Scientist: A tryptophan on one of the target's helices lies amid the binding site, touched by two binder helices. The target is succinate-semialdehyde dehydrogenase from Pseudomonadota: MTNQALQDSELFNTGYLVNGEWRKLSATFDVLNPATGEVVAKVAKAGKKEAEEAIAAAAKAFPAWRAKTAKERSTILYKWFQLIIENKAWLGRLMTTEQGKPLKEAEGEVEYAASFIQWFAEQAKRANGEIIPPANPVHEF

The starting design is a 66-residue minibinder: MSSKKELANMMKELSKYAPSITAIRAKRRKKKKKKPSIALDILEFIKDSAPFLGGNEKLYDYFFNS

Folding the sequences together gives this model.
């Protein structure tokens, strides 16, 4: 049963992403549901060339982001945080489908990742760019 | 439209300013033991990009100026 997972995943994955635009790549990996063995999605098999394209585009675009005020960046990041939390159930179910881990564990990982956004939205308002959380903080399951 | 579509649009827009899901997928391919995963790619993008987007300009210089 791949129909719904395939439909929902297309919002995030039909190719590789450069400068805010999806590009097609014929080489793909299959994403499998480990419980059924069924392919639930295909993701672009992006390599070094595609990563370099994305990085170069981001370097060109980033000055416009940097030019925003700290309050403007914080507002956008907080909205992003809210959207992730609103979609915790969907992201958790997708992760369970793809990885086979328990749903509560999957939802905890979503919350943990979202907490990075919340933390850095608050740090942006303080404009203290050399202070960051540890790279591997304690998990909040 | 659901907040799911809003989330997708937000991540597409923010990926303009950070080395995005594309770079994360390239990294995951080199880790031969990891299964492909849309959800994990999204979560890794969140964790990797948040410092850049939050204004940590030293991380920006490290990644974009070589």
């Amino acid at each position: 049963m791949t129909n719904q997972a395939l439909q929902d995943s297309e919002l995030f994955n039909t190719g590789y992403l450069v400068n805010g635009e999806w590009r097609k790549l014929s080489a793909t990996f299959d994403v499998l549901n480990p419980a059924t063995g069924e392919v639930v999605a295909k993701v672009a098999k992006a390599g070094k060339k595609e990563a370099e394209e994305a990085i170069a585009a981001a370097a060109k675009a980033f000055p416009a982001w940097r030019a925003k005020t700290a309050k403007e960046r914080s507002t956008i990041l907080y909205k992003w945080f809210q959207l992730i939390i609103e979609n915790k159930a969907w992201l958790g179910r997708l992760m369970t489908t793809e990885q086979g881990k328990p749903l509560k564990e999957a939802e905890g990982e979503v919350e943990y990742a979202a907490s990075f956004i919340q933390w850095f939205a608050e740090q942006a308002k303080r404009a203290n760019g050399e202070i960051i959380p540890p790279a591997n903080p304690v998990h909040e399951f | 439209m659901s907040s799911k579509k809003e989330l997708a649009n937000m991540m597409k827009e923010l990926s303009k300013y950070a080395p995005s899901i594309t770079a994360i997928r390239a990294k995951r391919r080199k880790k031969k033991k990891k299964k492909p995963s849309i959800a994990l790619d999204i979560l890794e993008f969140i964790k990797d990009s948040a410092p850049f987007l939050g204004g940590n300009e030293k991380l920006y210089d490290y990644f974009f100026n070589s």

What are the outcomes based on?

Colleague: Structures and outcomes alike are computed, not measured, with each effect coming from a comparison of predicted interfaces. Every round substitutes several binder residues in the working design, the best so far, so individual causes can only be inferred.

Scientist: What does Pro19→Lys + Leu53→Ala + Phe64→Ile do?

Colleague: It is predicted to be damaging. Binder Leu53 rests against the target's Trp65, Leu77 and Trp80. Alanine keeps the backbone hydrogen bond to Trp65 but packs against neither ring, probably leaving a hydrophobic hollow underfilled. The other two positions make little contact.

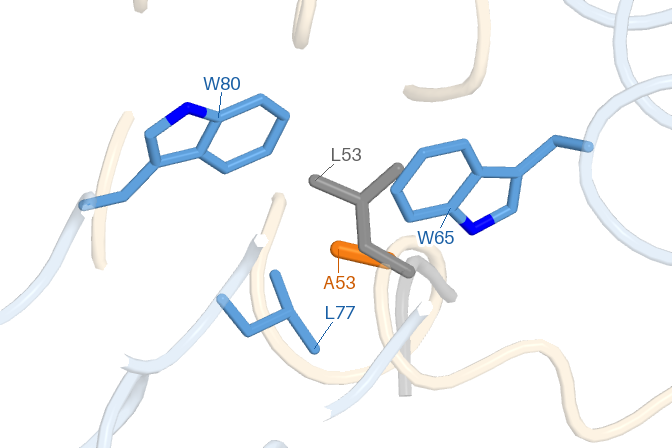
Leu53→Ala beside target Trp65, Leu77 and Trp80, with the old side chain gray, the new one orange and target residues blue. These views use one predicted model apiece and draw its polar contacts as dashes; the text counts only contacts that most of the models share.

Scientist: And Ile38→Asp + Ala39→Thr + Gly55→Asn?

Colleague: That is also predicted to be damaging. Binder Ile38 covers target Val43 and Leu94, whereas aspartate finds no lasting partner, plausibly because charge is costly to bury. Threonine at 39 trades target Leu94 and Met95 for Val31 and Val43.

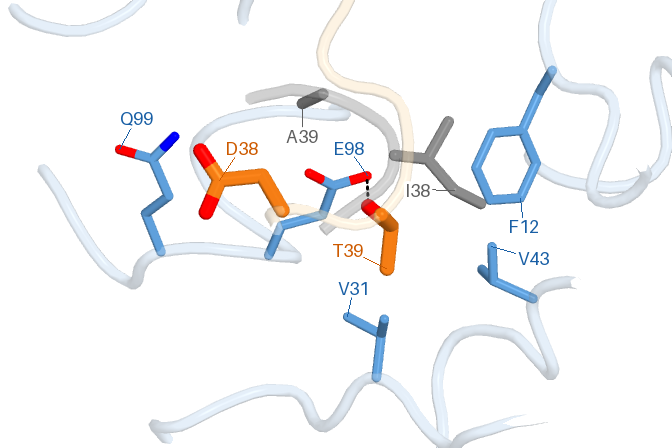
Ile38→Asp + Ala39→Thr near target Val31, Val43 and Glu98, with the old binder overlaid on the new pose.

Scientist: What about Lys4→Leu + Leu43→Arg + Tyr60→Phe?

Colleague: The set is predicted to be tolerated, and without a gain it isn't kept. Position 4 exchanges a salt bridge to target Asp8 for packing around Leu11. Position 43 does the reverse, leaving target Met95, Val110 and Ala113 to pair with Glu109. These trades may offset each other.

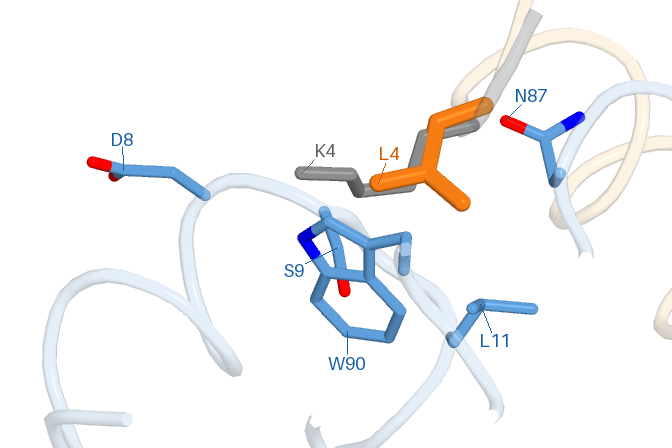
Lys4→Leu among target Asp8, Leu11 and Trp90.

Scientist: How does Lys12→Arg + Phe52→Tyr + Lys58→Met + Tyr60→Phe fare?

Colleague: The prediction is neutral. Arginine adds a hydrogen bond to the backbone of target Gly20, and tyrosine settles against target Phe62. In return, methionine cannot keep the salt bridge to target Glu130, and position 60 loses most of its packing.

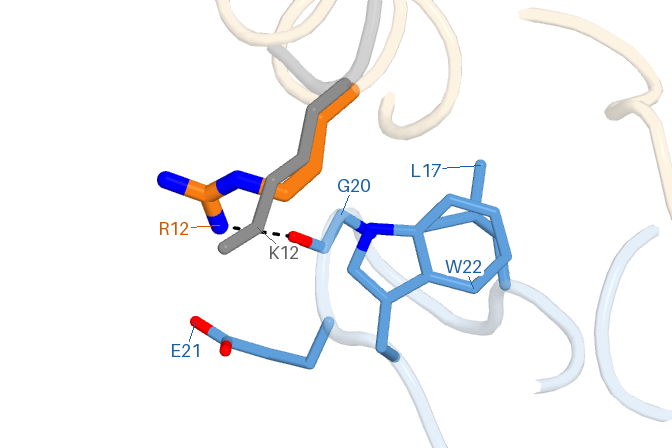
Lys12→Arg near target Gly20 and Trp22.

Scientist: And Leu14→Glu + Arg29→Gln + Leu40→Val?

Colleague: This round is predicted to be damaging. Glutamate still lies against target Trp65 and Trp80, but a carboxylate probably suits those rings less than leucine does. The shorter valine loses target Met95 and only grazes Gln99.

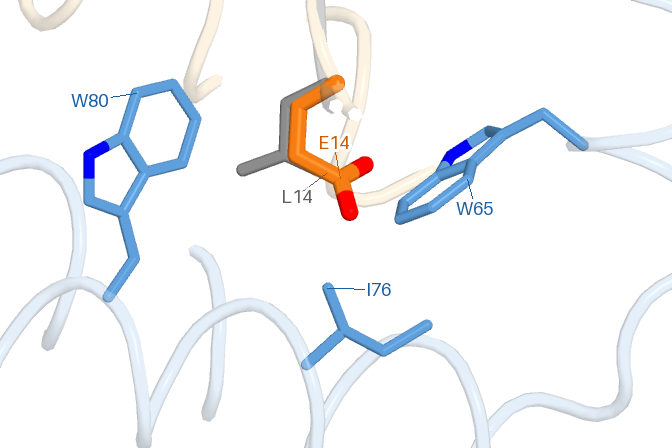
Leu14→Glu beside target Trp65 and Trp80.

Scientist: What comes of Arg29→Tyr + Pro51→Val + Tyr60→Phe?

Colleague: They are predicted to be tolerated, with no benefit. Each position keeps an aromatic partner on the target, respectively Phe29, Phe120 and Phe62, which may be why little changes.

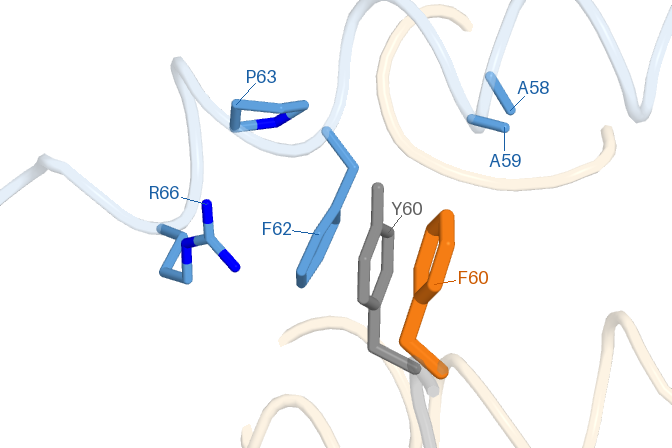
Tyr60→Phe near target Ala59, Phe62 and Arg66.

Scientist: And Lys4→Gln + Met11→Gln + Pro51→Gln?

Colleague: No real change is predicted. Binder Gln4 replaces the salt bridge to target Asp8 with a hydrogen bond to Ser9. Position 11 keeps target Trp80 while losing Phe12, and position 51 stays on target Phe120.

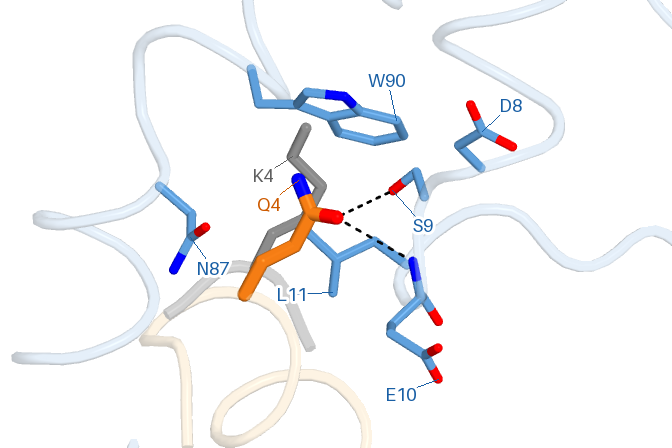
Lys4→Gln beside target Asp8, Ser9 and Leu11.

Scientist: What does Lys5→Ile + Leu7→Met + Leu14→Met give?

Colleague: It is predicted to be tolerated, no more. Binder Met7 reaches additionally to target Phe12, Trp90 and Leu91, while binder Met14 keeps both tryptophans and adds target Ile76. Flexible hydrophobic chains seem to fit, but touching more residues need not improve an interface.

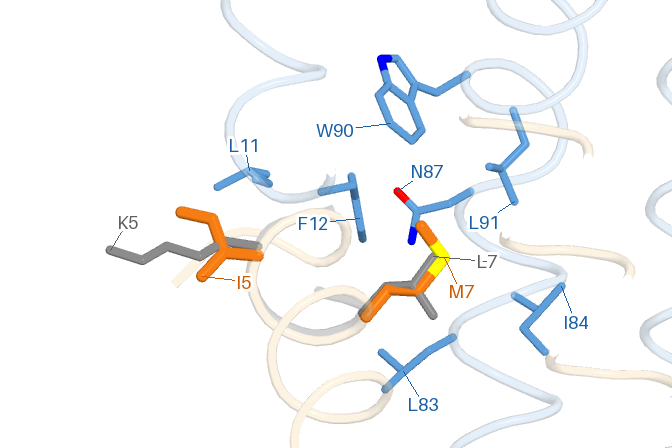
Leu7→Met + Lys5→Ile near target Leu11, Phe12, Trp90 and Leu91.

Scientist: How about Leu7→Val + Pro36→Leu + Ala39→Asp + Phe64→Lys?

Colleague: Together they are predicted to be damaging. Valine no longer reaches target Ile84. Aspartate gains a hydrogen bond to target Gln99 but sits close to Glu98, where like charges probably repel. Binder Lys4 also loses its salt bridge.

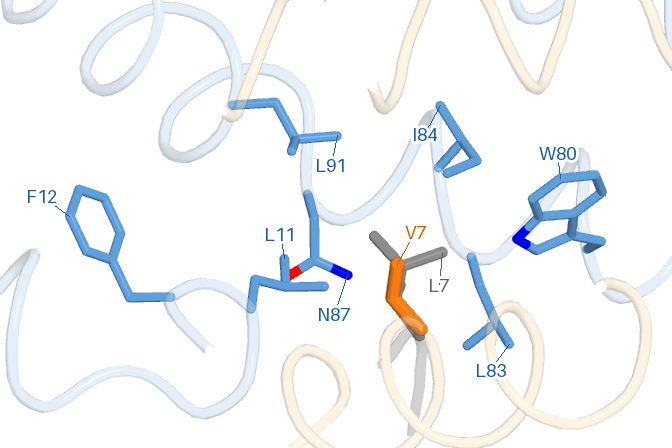
Leu7→Val among target Leu11, Leu83, Ile84 and Asn87.

Scientist: And Ser3→Lys + Lys4→Gln + Ala26→Tyr + Asp48→Tyr?

Colleague: This is predicted to be advantageous, and all four enter the working design. Binder Lys3 hydrogen-bonds to the backbone of target Glu86, and binder Gln4 bonds to target Ser9 and Asn87. Tyrosine at 26 extends beyond target Gly47 onto Lys48 and Ala51, while the previously unengaged binder position 48 meets target Phe141. The rings plausibly cover surface the smaller residues couldn't reach, though no substitution can be credited alone.

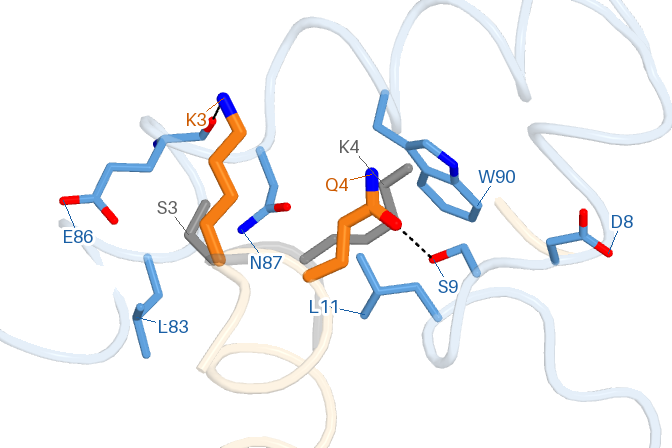
Ser3→Lys + Lys4→Gln beside target Ser9, Glu86 and Asn87.

Scientist: From that design, what does Met10→Leu + Ser15→Ala + Pro51→Gln do?

Colleague: Its predicted effect is neutral. Leucine loses target Ile76 but holds Lys79, Trp80 and Leu83. Alanine stays against target Leu17 and glutamine adds target Phe116, so the packing is largely preserved.

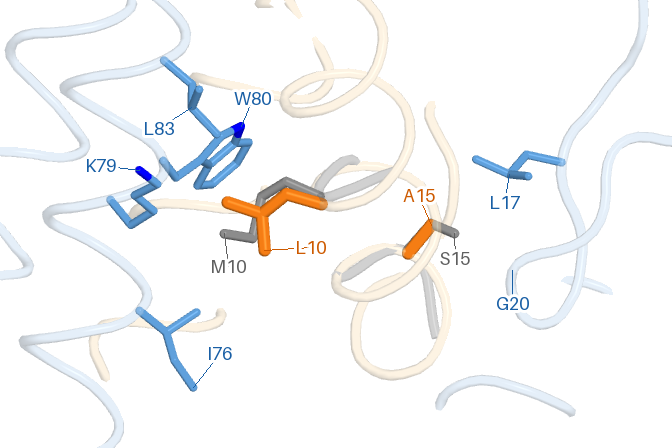
Met10→Leu + Ser15→Ala near target Leu17, Ile76 and Trp80.

Scientist: And Lys12→Arg + Ile38→Ser + Leu59→Ile + Tyr60→Val?

Colleague: That combination is predicted to be damaging. Serine hydrogen-bonds to target Glu98 but gives up isoleucine's packing against Phe12, Val43 and Leu94. As with aspartate earlier, a small polar group seems a poor match for this hydrophobic patch.

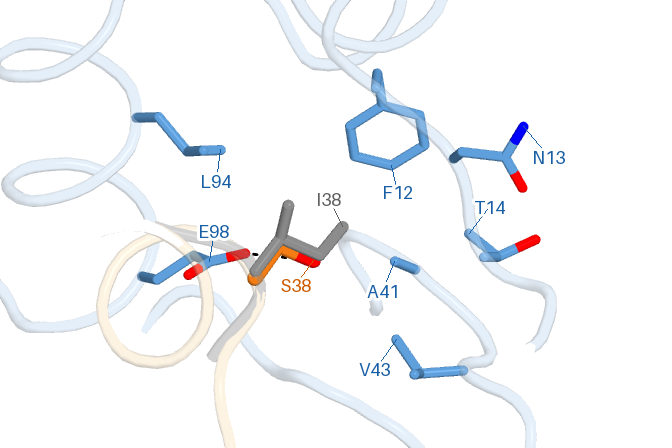
Ile38→Ser among target Phe12, Val43, Leu94 and Glu98.

Scientist: What about Leu14→Trp + Pro36→Phe + Ile46→Tyr + Phe52→Ile?

Colleague: It is predicted to be severely damaging. Tyrosine loses target Ala113, binder Met11 leaves target Trp80, and binder Leu43 leaves target Met95. Positions 14 and 46 both border Trp80, so two larger rings may crowd it and displace their neighbours.

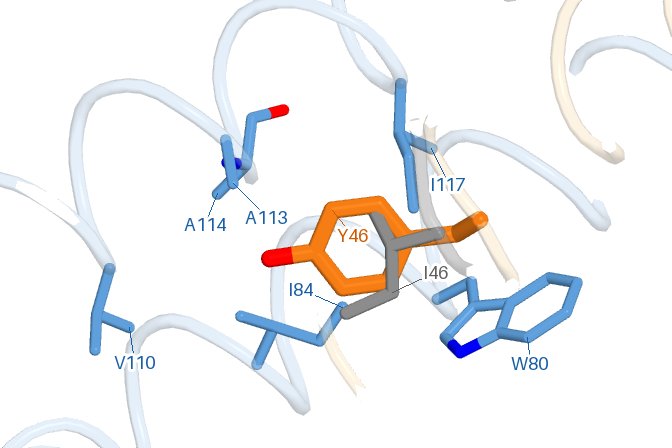
Ile46→Tyr beside target Trp80, Ile84, Ala113 and Ile117.

Scientist: And Lys5→Glu + Arg29→Leu + Lys34→Ser + Pro51→Gln?

Colleague: These are predicted to be tolerated, without improvement. Positions 29 and 51 retain target Phe29 and Phe120. The new glutamate faces a like charge in target Glu10, perhaps balanced by salt bridges from binder Lys3 and Glu6 to target Glu86 and Lys79.

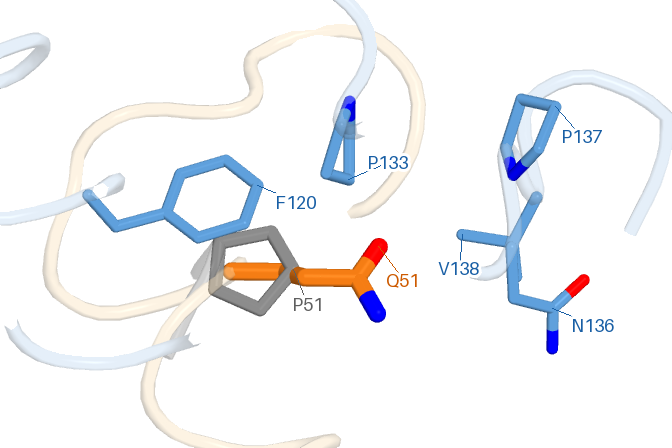
Pro51→Gln near target Phe120 and Pro137.

Scientist: How does Ala18→Leu + Pro36→Gln + Leu43→Ile + Asn56→Gly do?

Colleague: A damaging effect is predicted. Isoleucine, branched nearer the backbone, loses target Glu109, and glutamine loses target Val31. Binder Lys3 also drops its bond to target Glu86. Small losses may add up, but the contacts single out no cause.

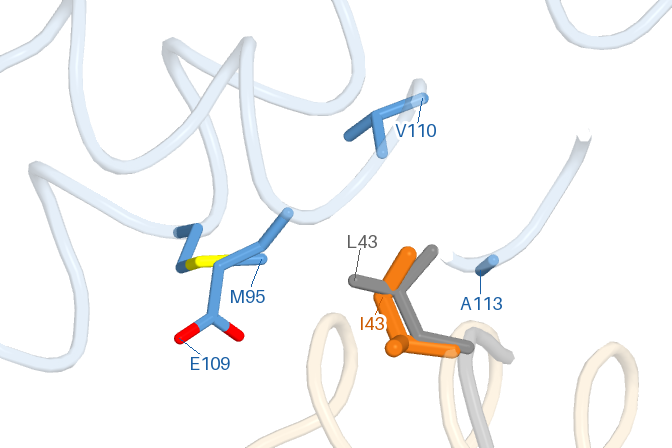
Leu43→Ile among target Met95, Glu109, Val110 and Ala113.

Scientist: And Lys5→Leu + Glu6→Gly + Lys12→Tyr + Tyr26→Arg?

Colleague: The round is predicted to be severely damaging, despite new hydrogen bonds from position 12. Arginine keeps tyrosine's partners but brings positive charge beside target Lys48. Glycine nearly abandons target Leu83 and may loosen the binder's first helix.

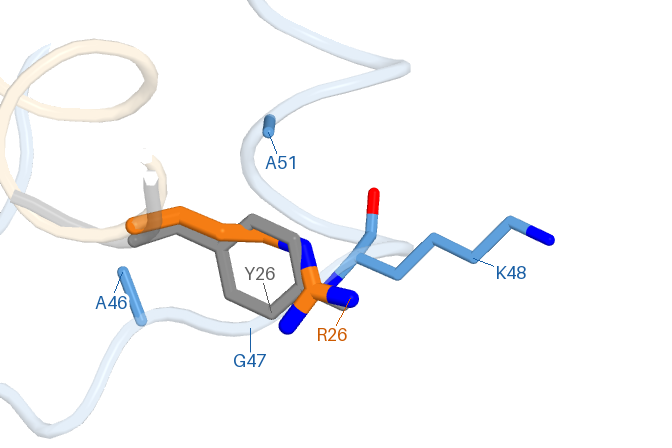
Tyr26→Arg beside target Gly47, Lys48 and Ala51.

Scientist: What does Ile46→Thr + Pro51→Gln + Phe52→Ile give?

Colleague: It is predicted to be advantageous and becomes the working design. Threonine releases target Ile84 but keeps Trp80, Ala113 and Ile117, and binder Ala50 now reaches Trp80 too. Glutamine adds target Phe116, while isoleucine retains target Phe62. A smaller residue at 46, with the proline gone, may let the third helix seat better. Pro51→Gln also appears in neutral rounds, so it may not suffice alone.

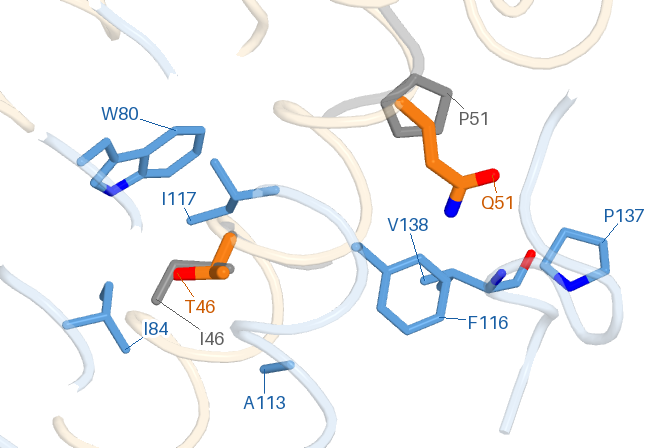
Ile46→Thr + Pro51→Gln near target Trp80, Ala113, Phe116 and Ile117.

Scientist: On that background, what about Asn9→Glu + Ser15→Ala + Arg29→Ile?

Colleague: They are predicted to be tolerated but bring no advance. Position 9 stays off the target, alanine keeps target Leu17, and isoleucine picks up target Phe29. Meanwhile binder Glu6 loses its salt bridge.

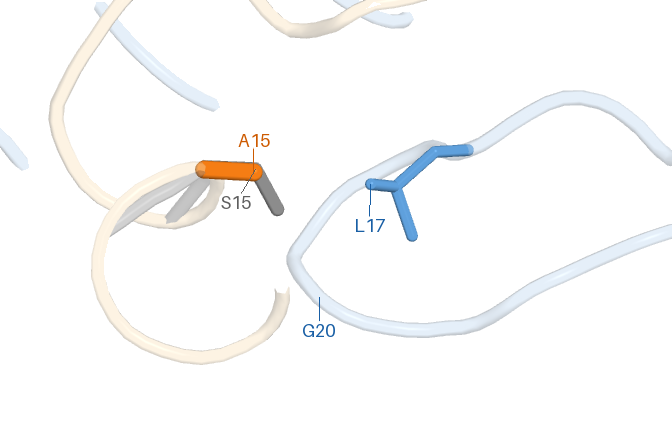
Ser15→Ala beside target Leu17 and Gly20.

Scientist: And Lys5→Ile + Met11→Phe + Ser20→Asn + Phe63→Met?

Colleague: This set is predicted to be damaging. Asparagine preserves serine's hydrogen bond to the backbone of target Leu17. Position 11 goes from brushing target Trp80 to lying against Leu17 and Trp22. The contacts don't explain the decline.

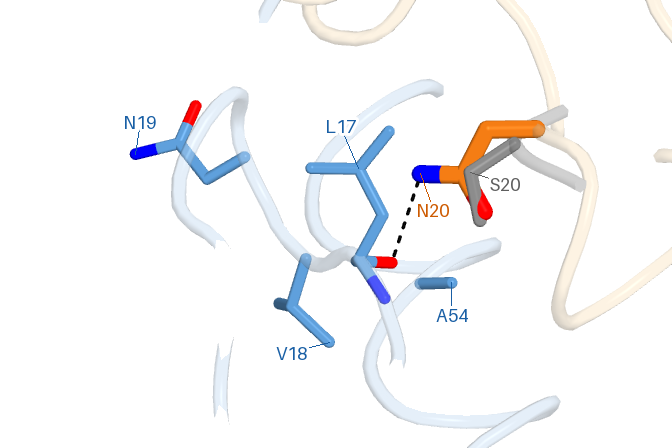
Ser20→Asn near target Leu17 and Asn19.

Scientist: Which design is best overall?

Colleague: The one carrying Ser3→Lys + Lys4→Gln + Ala26→Tyr + Ile46→Thr + Asp48→Tyr + Pro51→Gln + Phe52→Ile, predicted to be far better than the start, with a confidently modelled interface: MSKQKELANMMKELSKYAPSITAIRYKRRKKKKKKPSIALDILEFTKYSAQILGGNEKLYDYFFNS

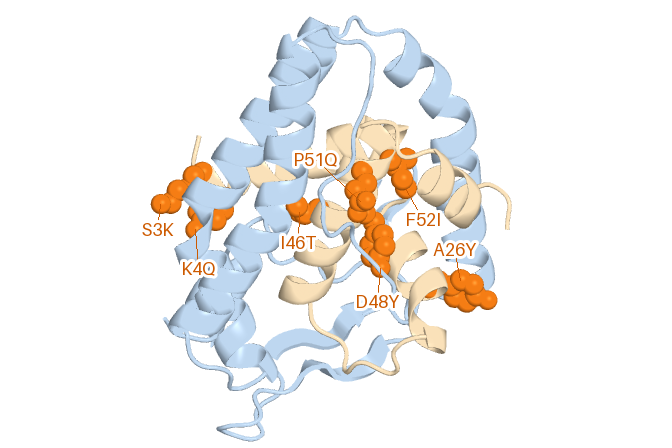
The final complex, target pale blue and binder pale orange, with side chains that differ from the start as orange spheres.

Scientist: So what does this target want from a binder?

Colleague: The predictions favor medium-sized hydrophobic side chains around target Trp65, Trp80 and Leu83, supplied by binder Leu7, Met10, Leu14 and Leu53. They also favor binder Ile38 and Ala39 against target Leu94, with backbone hydrogen bonds to Glu98.

The gains come as groups. One pairs hydrogen-bonding residues at binder positions 3 and 4 with tyrosines at 26 and 48, though 48 has no steady contact in the final model. The other combines compact threonine at 46 with glutamine at 51 and isoleucine at 52. Positions 29 and 51 accept varied chemistry.

Since substitutions always come together, the warnings are inferences. On the binder, the predictions disfavor acidic residues at 14, 38 and 39, shorter side chains at 7, 38 and 53, large rings at 14 and 46 together, and glycine at 6 alongside arginine at 26.